# Designing a nanobody against a Pierini chemosensory protein

Target, a chemosensory protein from Pierini: MKLLLLSSLLVAAVAHKCGYFTTADDHYDVAALLKDPVQVKYHMDCFVGRRICEPFSFSYKKNMPEAIPTACLRCTDGQKHMWNIFLNGLKKDYPTEYLAFQQKYDRHHIFLDDLMKAVKDY

Starting nanobody, numbered sequentially along its chain: QVQLQESGGGLVQAGGSLRLSCAASGSVSIYVSTDWDRQAPGKQRELVATISRNGRSRYADSVKGRFTISRDNAKNTVYLQMNSLKPEDTAVYYCNARAFVQPGVSYNYWGQGTQVTVSS

The two are predicted to dock like this:
């Protein structure tokens, strides 16, 4: 039992030493955002490169090239919650935008499902 | 910093099998995916198979059911098992790995390629 606890603590310590992603707000209300298609388009245009990002949207976009293929290895709990709400809501209610997001960040369709699994309980 | 070494190519009769290996060495923080591509003479390079760090895979339609990509995390090696080989599978096969060598810094690394020749 002590060895297993030490192994778990060691993994957590390595994650902290590598640092977590930063964002403008780890607790931004993504559910409210998803109810407003104009705001969804505004942020998605930044995320998929249809426009130049303003500082708020860029604070999330900058992390996506690493967060997606690593299944959020360096995400805070708040960031995992935002990913959970964002991906599920986008896939359900904005399928054209979900496809565009997938084409930019996961063109072979091998990362996003694992990311959704990794954040599902946050 | 990362080096990939392919092995396992060669000459084989149609209907035969080969197993390609792509062994990775060097310092990385994380490997996130590995692809096998191929390029036949006079043709464009094409994706054959891809595998994520978590074992999710995808195959080109032309090889589905015949080829299997797999990984051995302990050996840091990705394999391509090629069964029921056809003359149309003749190509140079390349492995390509995407890895983060430090947080926030990723690269795609390529092997030198290994020749697979399938005779009638």
């Amino acid at each position: 039992m002590k060895l297993l606890l030490l192994s778990s603590l060691l993994v957590a310590a390595v994650a902290h030493k590598c640092g977590y992603f930063t964002t403008a707000d780890d607790h931004y209300d993504v559910a409210a955002l998803l109810k407003d298609p104009v705001q969804v388009k505004y942020h998605m245009d930044c995320f998929v490169g249809r426009r130049i990002c303003e500082p708020f949207s860029f604070s999330y976009k900058k992390n996506m090239p690493e967060a997606i293929p690593t299944a959020c290895l360096r995400c805070t709990d708040g960031q995992k919650h935002m990913w959970n709400i964002f991906l599920n809501g986008l896939k359900k209610d904005y399928p054209t935008e979900y496809l565009a997001f997938q084409q930019k960040y996961d063109r072979h369709h091998i990362f996003l499902d694992d990311l959704m699994k990794a954040v599902k309980d946050y | 910093q990362v080096q990939l070494q392919e092995s396992g190519g060669g000459l084989v009769q149609a209907g035969g099998s080969l197993r390609l290996s792509c062994a990775a060495s060097g310092s990385v923080s994380i490997y996130v995916s590995t692809d096998w591509d191929r390029q036949a003479p006079g043709k464009q390079r094409e994706l054959v198979a891809t595998i994520s760090r978590n074992g999710r895979s995808r195959y080109a339609d032309s090889v589905k059911g015949r080829f299997t990509i797999s990984r051995d995390n302990a050996k840091n090696t990705v394999y391509l098992q090629m069964n029921s080989l056809k003359p149309e599978d003749t190509a140079v096969y390349y492995c390509n790995a995407r890895a983060f060598v430090q947080p926030g810094v990723s690269y795609n690394y390529w092997g030198q390629g290994t020749q697979v020749t399938v005779s009638s």

All structures here are computer models, and every effect on binding is predicted from them rather than measured.

1. Q: Would changing the binder's I to R at position 30 (CDR1) and R to K at position 56 (CDR2) be a gain or a loss for binding? A: A large predicted loss against the reference, the best design so far, which remains the starting nanobody. There, I30 grazes target T70 and L73, while R56 rests on target I110 and D114 and forms a salt bridge with the latter. Lysine keeps the charge but has a shorter reach, which may matter. The candidate yields no reliable pose, so the responsible change is unclear.

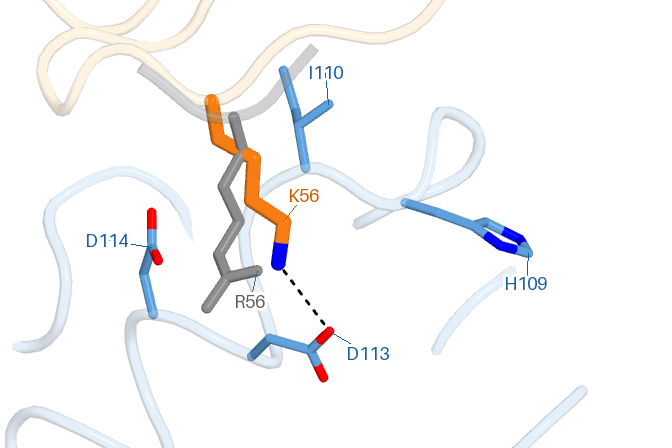
R to K at position 56 near target I110, D113 and D114, with the old side chain gray, the new one orange and target residues blue. Dashes in these pictures mark polar contacts in a single prediction; the description keeps to bonds found in a majority of the models.

2. Q: Are T to P at position 50 and I to T at position 51, both in CDR2, likely to make the binder stickier? A: No, it is predicted to be far less sticky, and both are dropped. In the reference, T50 lies against target H108 and I110, and I51 only brushes I110. The model cannot place this candidate with confidence. Proline may distort the backbone here, though the change beside it could also contribute.

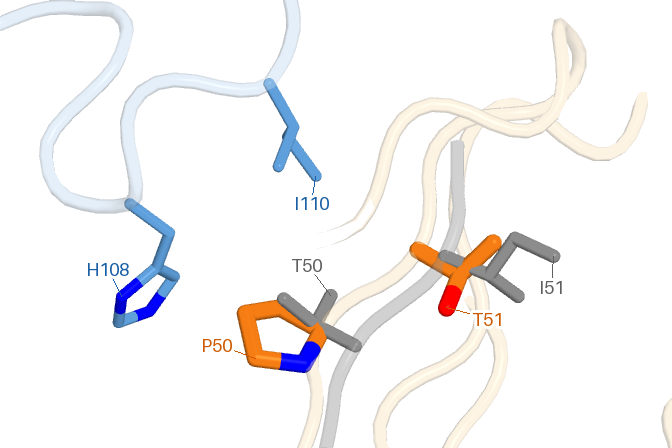
T to P at position 50 and I to T at position 51, with target H108 and I110.

3. Q: Would S to F at position 29 (CDR1) and G to A at position 104 (CDR3) make the binder better? A: Probably, yes, by a wide predicted margin, and this becomes the reference. S29 has no stable contact, whereas F29 reaches target C18 and R74, and binder I30 now settles against target T70. Position 104 keeps its backbone hydrogen bond to target E66. The ring's added surface is the likelier source of the gain, which comes despite binder R56 and R58 losing some contacts.

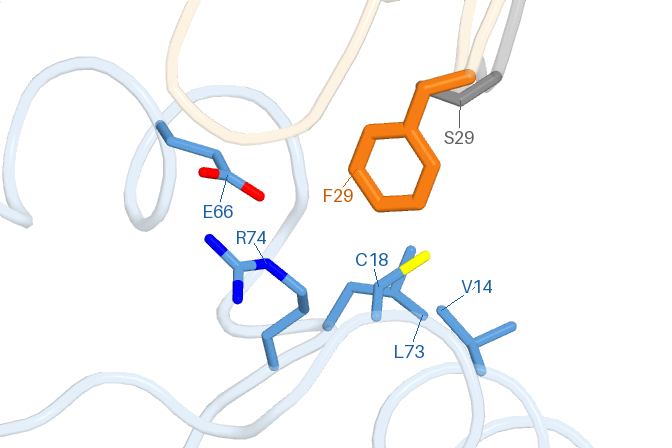
S to F at position 29, with target C18, L73 and R74.

4. Q: Would F to Q at position 29 and R to L at position 56 be a step backward? A: Yes, predicted binding worsens sharply, so the reference stands. The candidate gives up both the ring against target C18 and R74 and the charge that pairs with target D114. Leucine avoids placing a positive charge near target K117, but any relief seems outweighed. No dependable pose emerges.

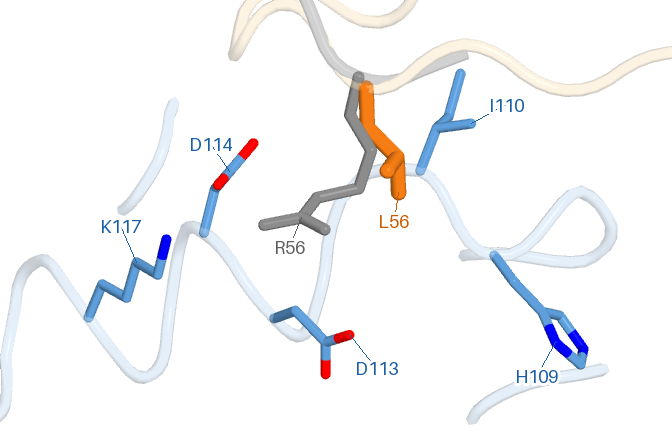
R to L at position 56, overlaid on the earlier design's pose, with target I110, D114 and K117.

5. Q: Would N to R at position 54, R to K at position 58 (both CDR2) and A to G at position 104 be a gain or a loss? A: A predicted gain, and all three carry forward. N54 only skims target A71 and D114, while the longer R54 lies against both, bringing positive charge toward the aspartate. Position 58 stays in light contact, G104 keeps the backbone bond, and binder F29 adds target L73. R54 plausibly helps, but its effect is not isolated.

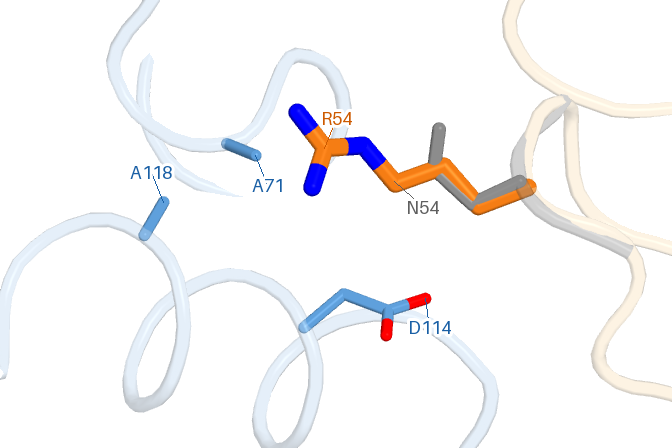
N to R at position 54, with target A71 and D114.

6. Q: Are S to D at position 52 (CDR2) and R to P at position 56 likely to make the binder stickier? A: No, likely far less sticky, and neither is kept. In the reference, S52 nestles against target I110 and F111, and R56 pairs with D114. There is no trustworthy new pose, but adding a negative charge near D114 while removing its positive partner could well be unfavorable.

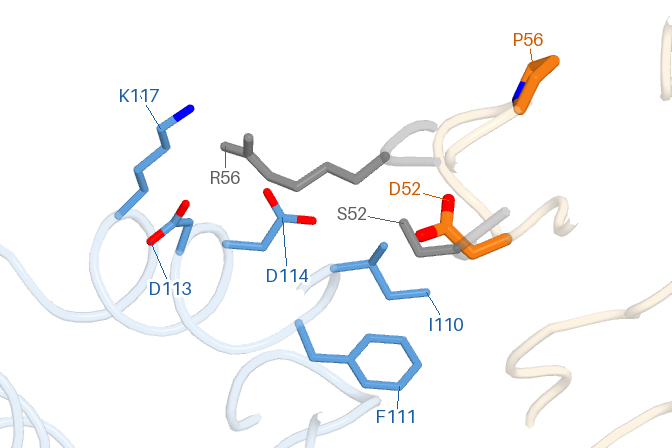
S to D at position 52 and R to P at position 56, with target I110, F111 and D114.

7. Q: Would F to K at position 29 and P to Q at position 103 (CDR3) make the binder better? A: Probably not; it looks much worse in the model and is set aside. K29 holds none of the ring's contacts with target C18, L73 and R74. Q103 retains proline's contact with R74 but loses C18. Both changes replace nonpolar surface with polar groups, which seems a poor match for this patch.

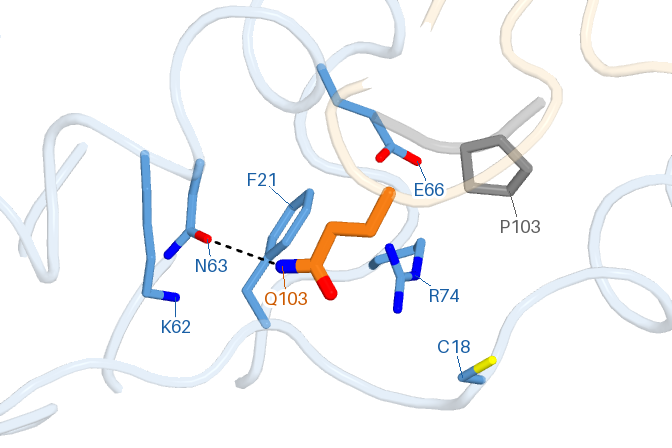
P to Q at position 103, with target C18 and R74.

8. Q: Would S to N at position 52 and R to N at position 53 (CDR2) be a step backward? A: No, a predicted step forward, giving a new reference. N52 keeps serine's contacts with target I110 and F111 and adds hydrogen bonds to the I110 backbone and to D114. Binder F100 also gains contact with target T70. Position 53 has no lasting contact either way, so the amide at 52 is the more plausible cause.

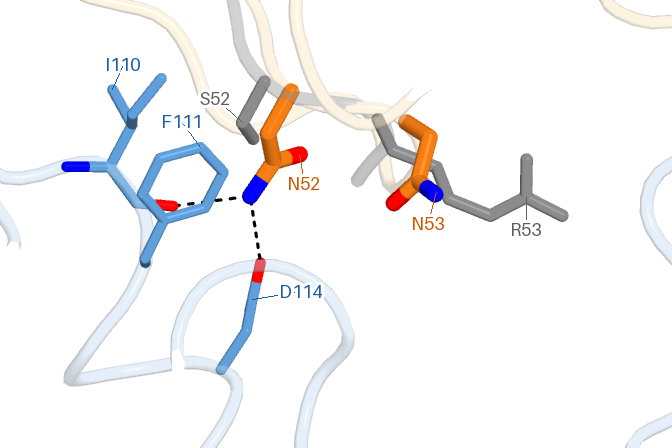
S to N at position 52 and R to N at position 53, with target I110, F111 and D114.

9. Q: Would S to T at position 33 (CDR1) and N to I at position 52 be a gain or a loss? A: A large predicted loss, leaving the reference in place. T33 touches target F111 as serine does. I52 fits against I110, F111 and D114, but its hydrocarbon side chain cannot make asparagine's two hydrogen bonds. That loss, with weakened packing by binder V32 and T50, apparently outweighs a new salt bridge from binder R54 to target D114.

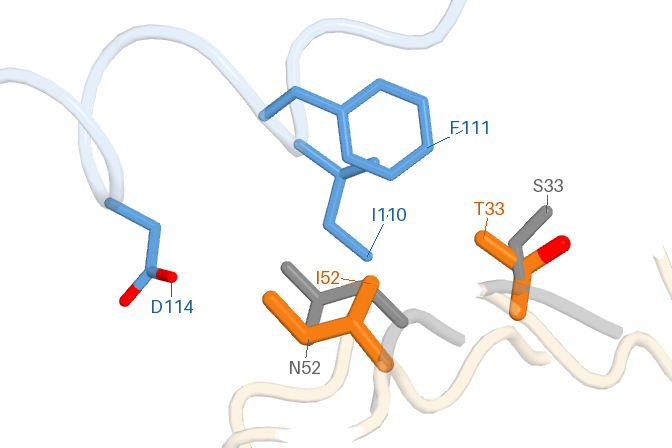
N to I at position 52 and S to T at position 33, with target I110, F111 and D114.

10. Q: Are V to I at position 32 (CDR1) and N to F at position 52 likely to make the binder stickier? A: No, likely much less sticky, so both are discarded. I32 keeps valine's contacts with target P69 and F111. F52 reaches target H108 as well as I110 and F111, but forfeits both hydrogen bonds. Binder S33, L47 and T50 lose contacts, suggesting that the ring crowds its neighbors, and new polar bonds elsewhere in CDR2 do not appear to compensate.

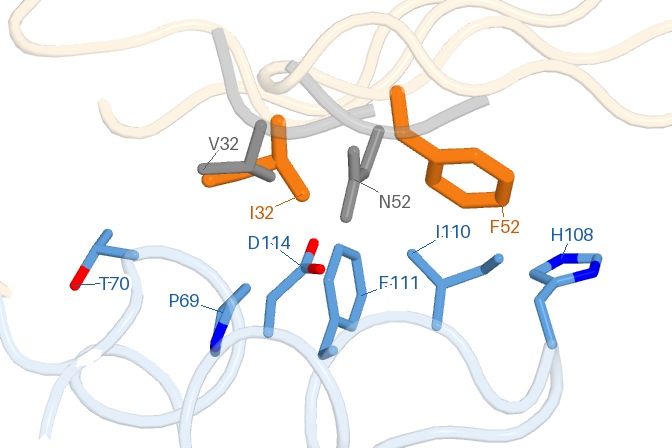
N to F at position 52 and V to I at position 32, with target P69, H108, I110 and F111.

11. Q: Would S to W at position 57 (CDR2) and G to H at position 104 make the binder better? A: Probably not; predicted binding looks unchanged, and the reference stays. W57, like serine, only grazes target I110. H104 keeps the backbone bond to target E66, touches F21 and hydrogen-bonds to R74, while binder K58 trades target H109 and I110 for H108. The contacts do not make clear why these additions bring no benefit.

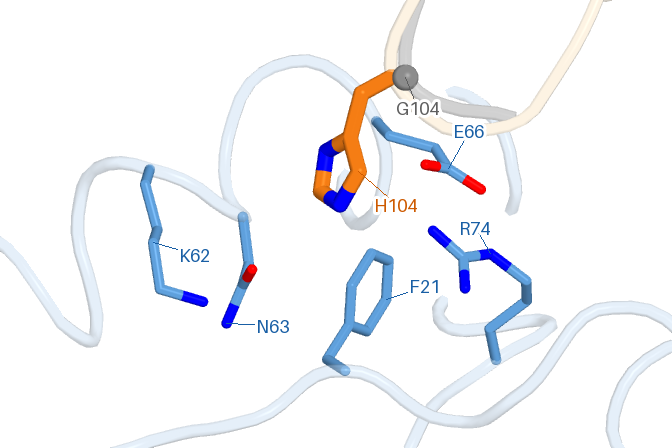
G to H at position 104, with target F21, E66 and R74.

12. Q: Would R to F at position 56 and K to I at position 58 be a step backward? A: Yes, predicted binding worsens, and neither is retained. F56 still leans on target I110 but cannot form the salt bridge to D114. I58 touches H108 and I110 in place of lysine's H109 and I110. Binder R54 now pairs with D114, which may soften the loss of two positive charges.

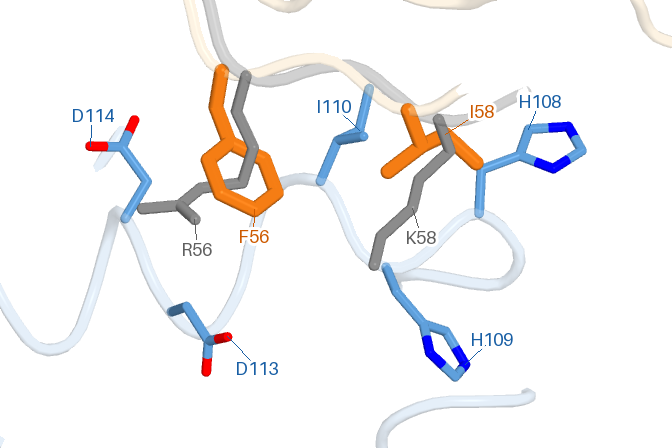
R to F at position 56 and K to I at position 58, with target H108, H109, I110 and D114.

13. Q: Would K to R at position 58 and R to Q at position 98 (CDR3) be a gain or a loss? A: Neither one, as modelled, so the reference holds. R58 stays on target I110 and swaps packing on H109 for a hydrogen bond to its backbone. Q98 loses arginine's bond to the target P65 backbone and merely brushes F111. The effects may cancel, or both may be small.

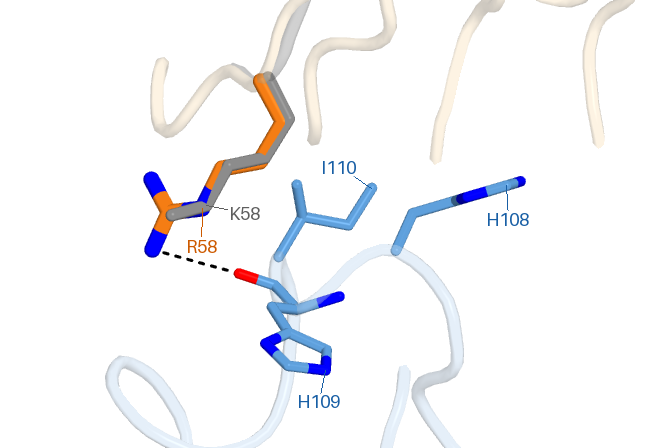
K to R at position 58, with target H108, H109 and I110.

14. Q: Are F to L at position 29 and K to G at position 58 likely to make the binder stickier? A: No, likely far less sticky, and the pair is dropped. L29 keeps target C18 but loses L73 and R74, and G58 retains only faint contact with I110. The pose shifts, with binder I30 moving onto target T70 and L73. Both ends of the interface lose contact, and leucine seems too small to stand in for the ring.

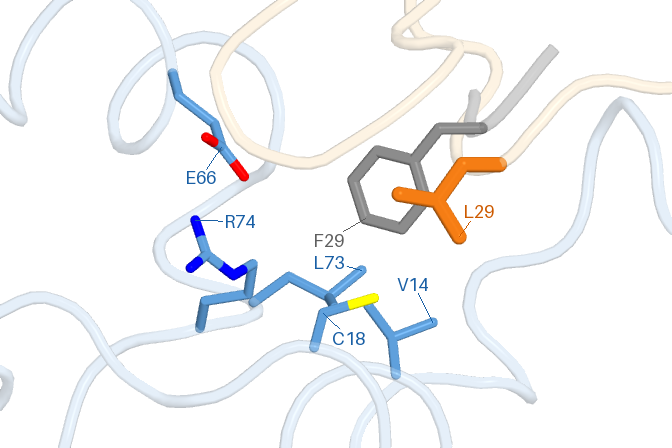
F to L at position 29, with target C18, L73 and R74.

15. Q: Would N to Y at position 52 and K to T at position 58 make the binder better? A: Probably not; the prediction is far worse, and the reference remains. The changes remove the amide bonded to target I110 and D114 and shorten the side chain lying along H109 and I110. No convincing pose results, though a bulky tyrosine may fit as poorly as phenylalanine seems to.

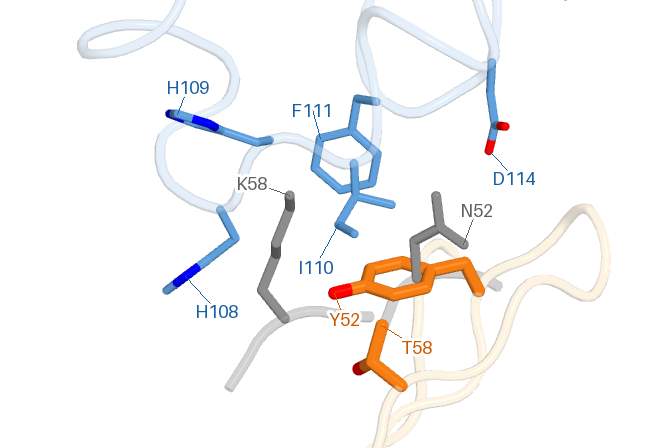
N to Y at position 52 and K to T at position 58, with target H109, I110, F111 and D114.

16. Q: Would R to F at position 98 and F to Y at position 100 (CDR3) be a step backward? A: Yes, predicted binding worsens greatly, and neither is adopted. F98 exchanges the bond to the target P65 backbone for contact with P69. Y100 takes over that bond and keeps E66 and T70, but loses P69. Binder N52 and K58 also lose packing, so the added bulk may unsettle the wider fit.

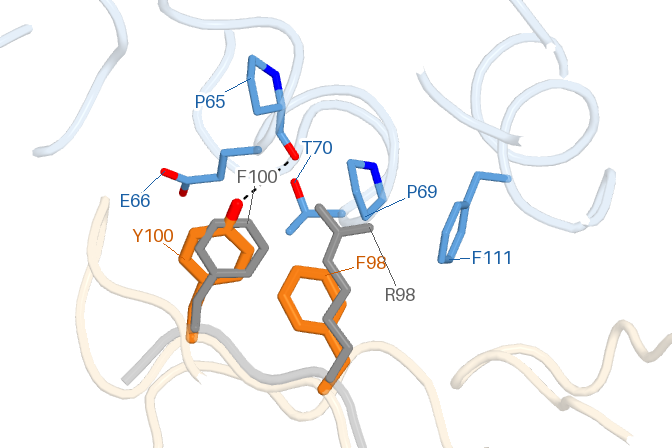
F to Y at position 100 and R to F at position 98, with target P65, E66, P69 and T70.

The best design overall is candidate 8, predicted to bind far better than the start and modelled with a confident interface. It carries S to F at position 29, S to N at position 52, R to N at position 53, N to R at position 54 and R to K at position 58.

Final sequence: QVQLQESGGGLVQAGGSLRLSCAASGSVFIYVSTDWDRQAPGKQRELVATINNRGRSKYADSVKGRFTISRDNAKNTVYLQMNSLKPEDTAVYYCNARAFVQPGVSYNYWGQGTQVTVSS

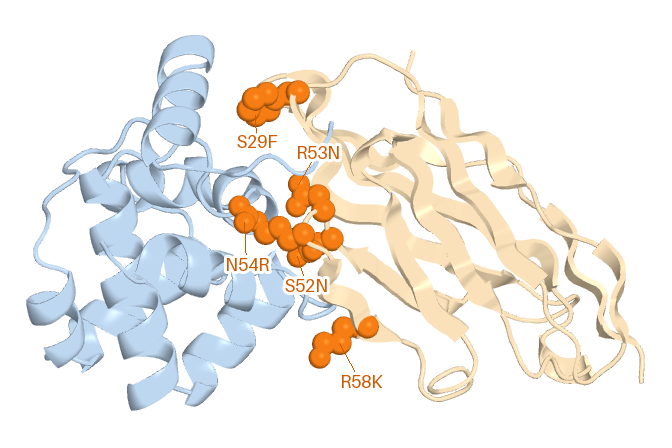
The whole final complex, with the target pale blue, the binder pale orange and side chains that differ from the start as orange spheres.

Q: What does this target want from a binder? A: The predictions favor an aromatic ring at binder position 29, covering target C18, L73 and R74, and a compact, neutral hydrogen-bonding side chain at 52, with asparagine linking target I110 and D114. They favor positive charge near D114, from binder R54 and especially R56, and accept lysine or arginine at 58. Binder V32, S33, L47 and T50 supply packing across target P69, H108, I110 and F111. In CDR3, F100 covers target E66, P69 and T70, P103 meets R74, and the backbone at 104 bonds to E66 with every side chain tried.

Since the changes come in groups, these preferences are inferences. The predictions argue against smaller or polar replacements for F29, acidic, hydrophobic or bulky residues at 52, proline at 50, replacing R56, and enlarging the aromatic surface at 98 and 100 together.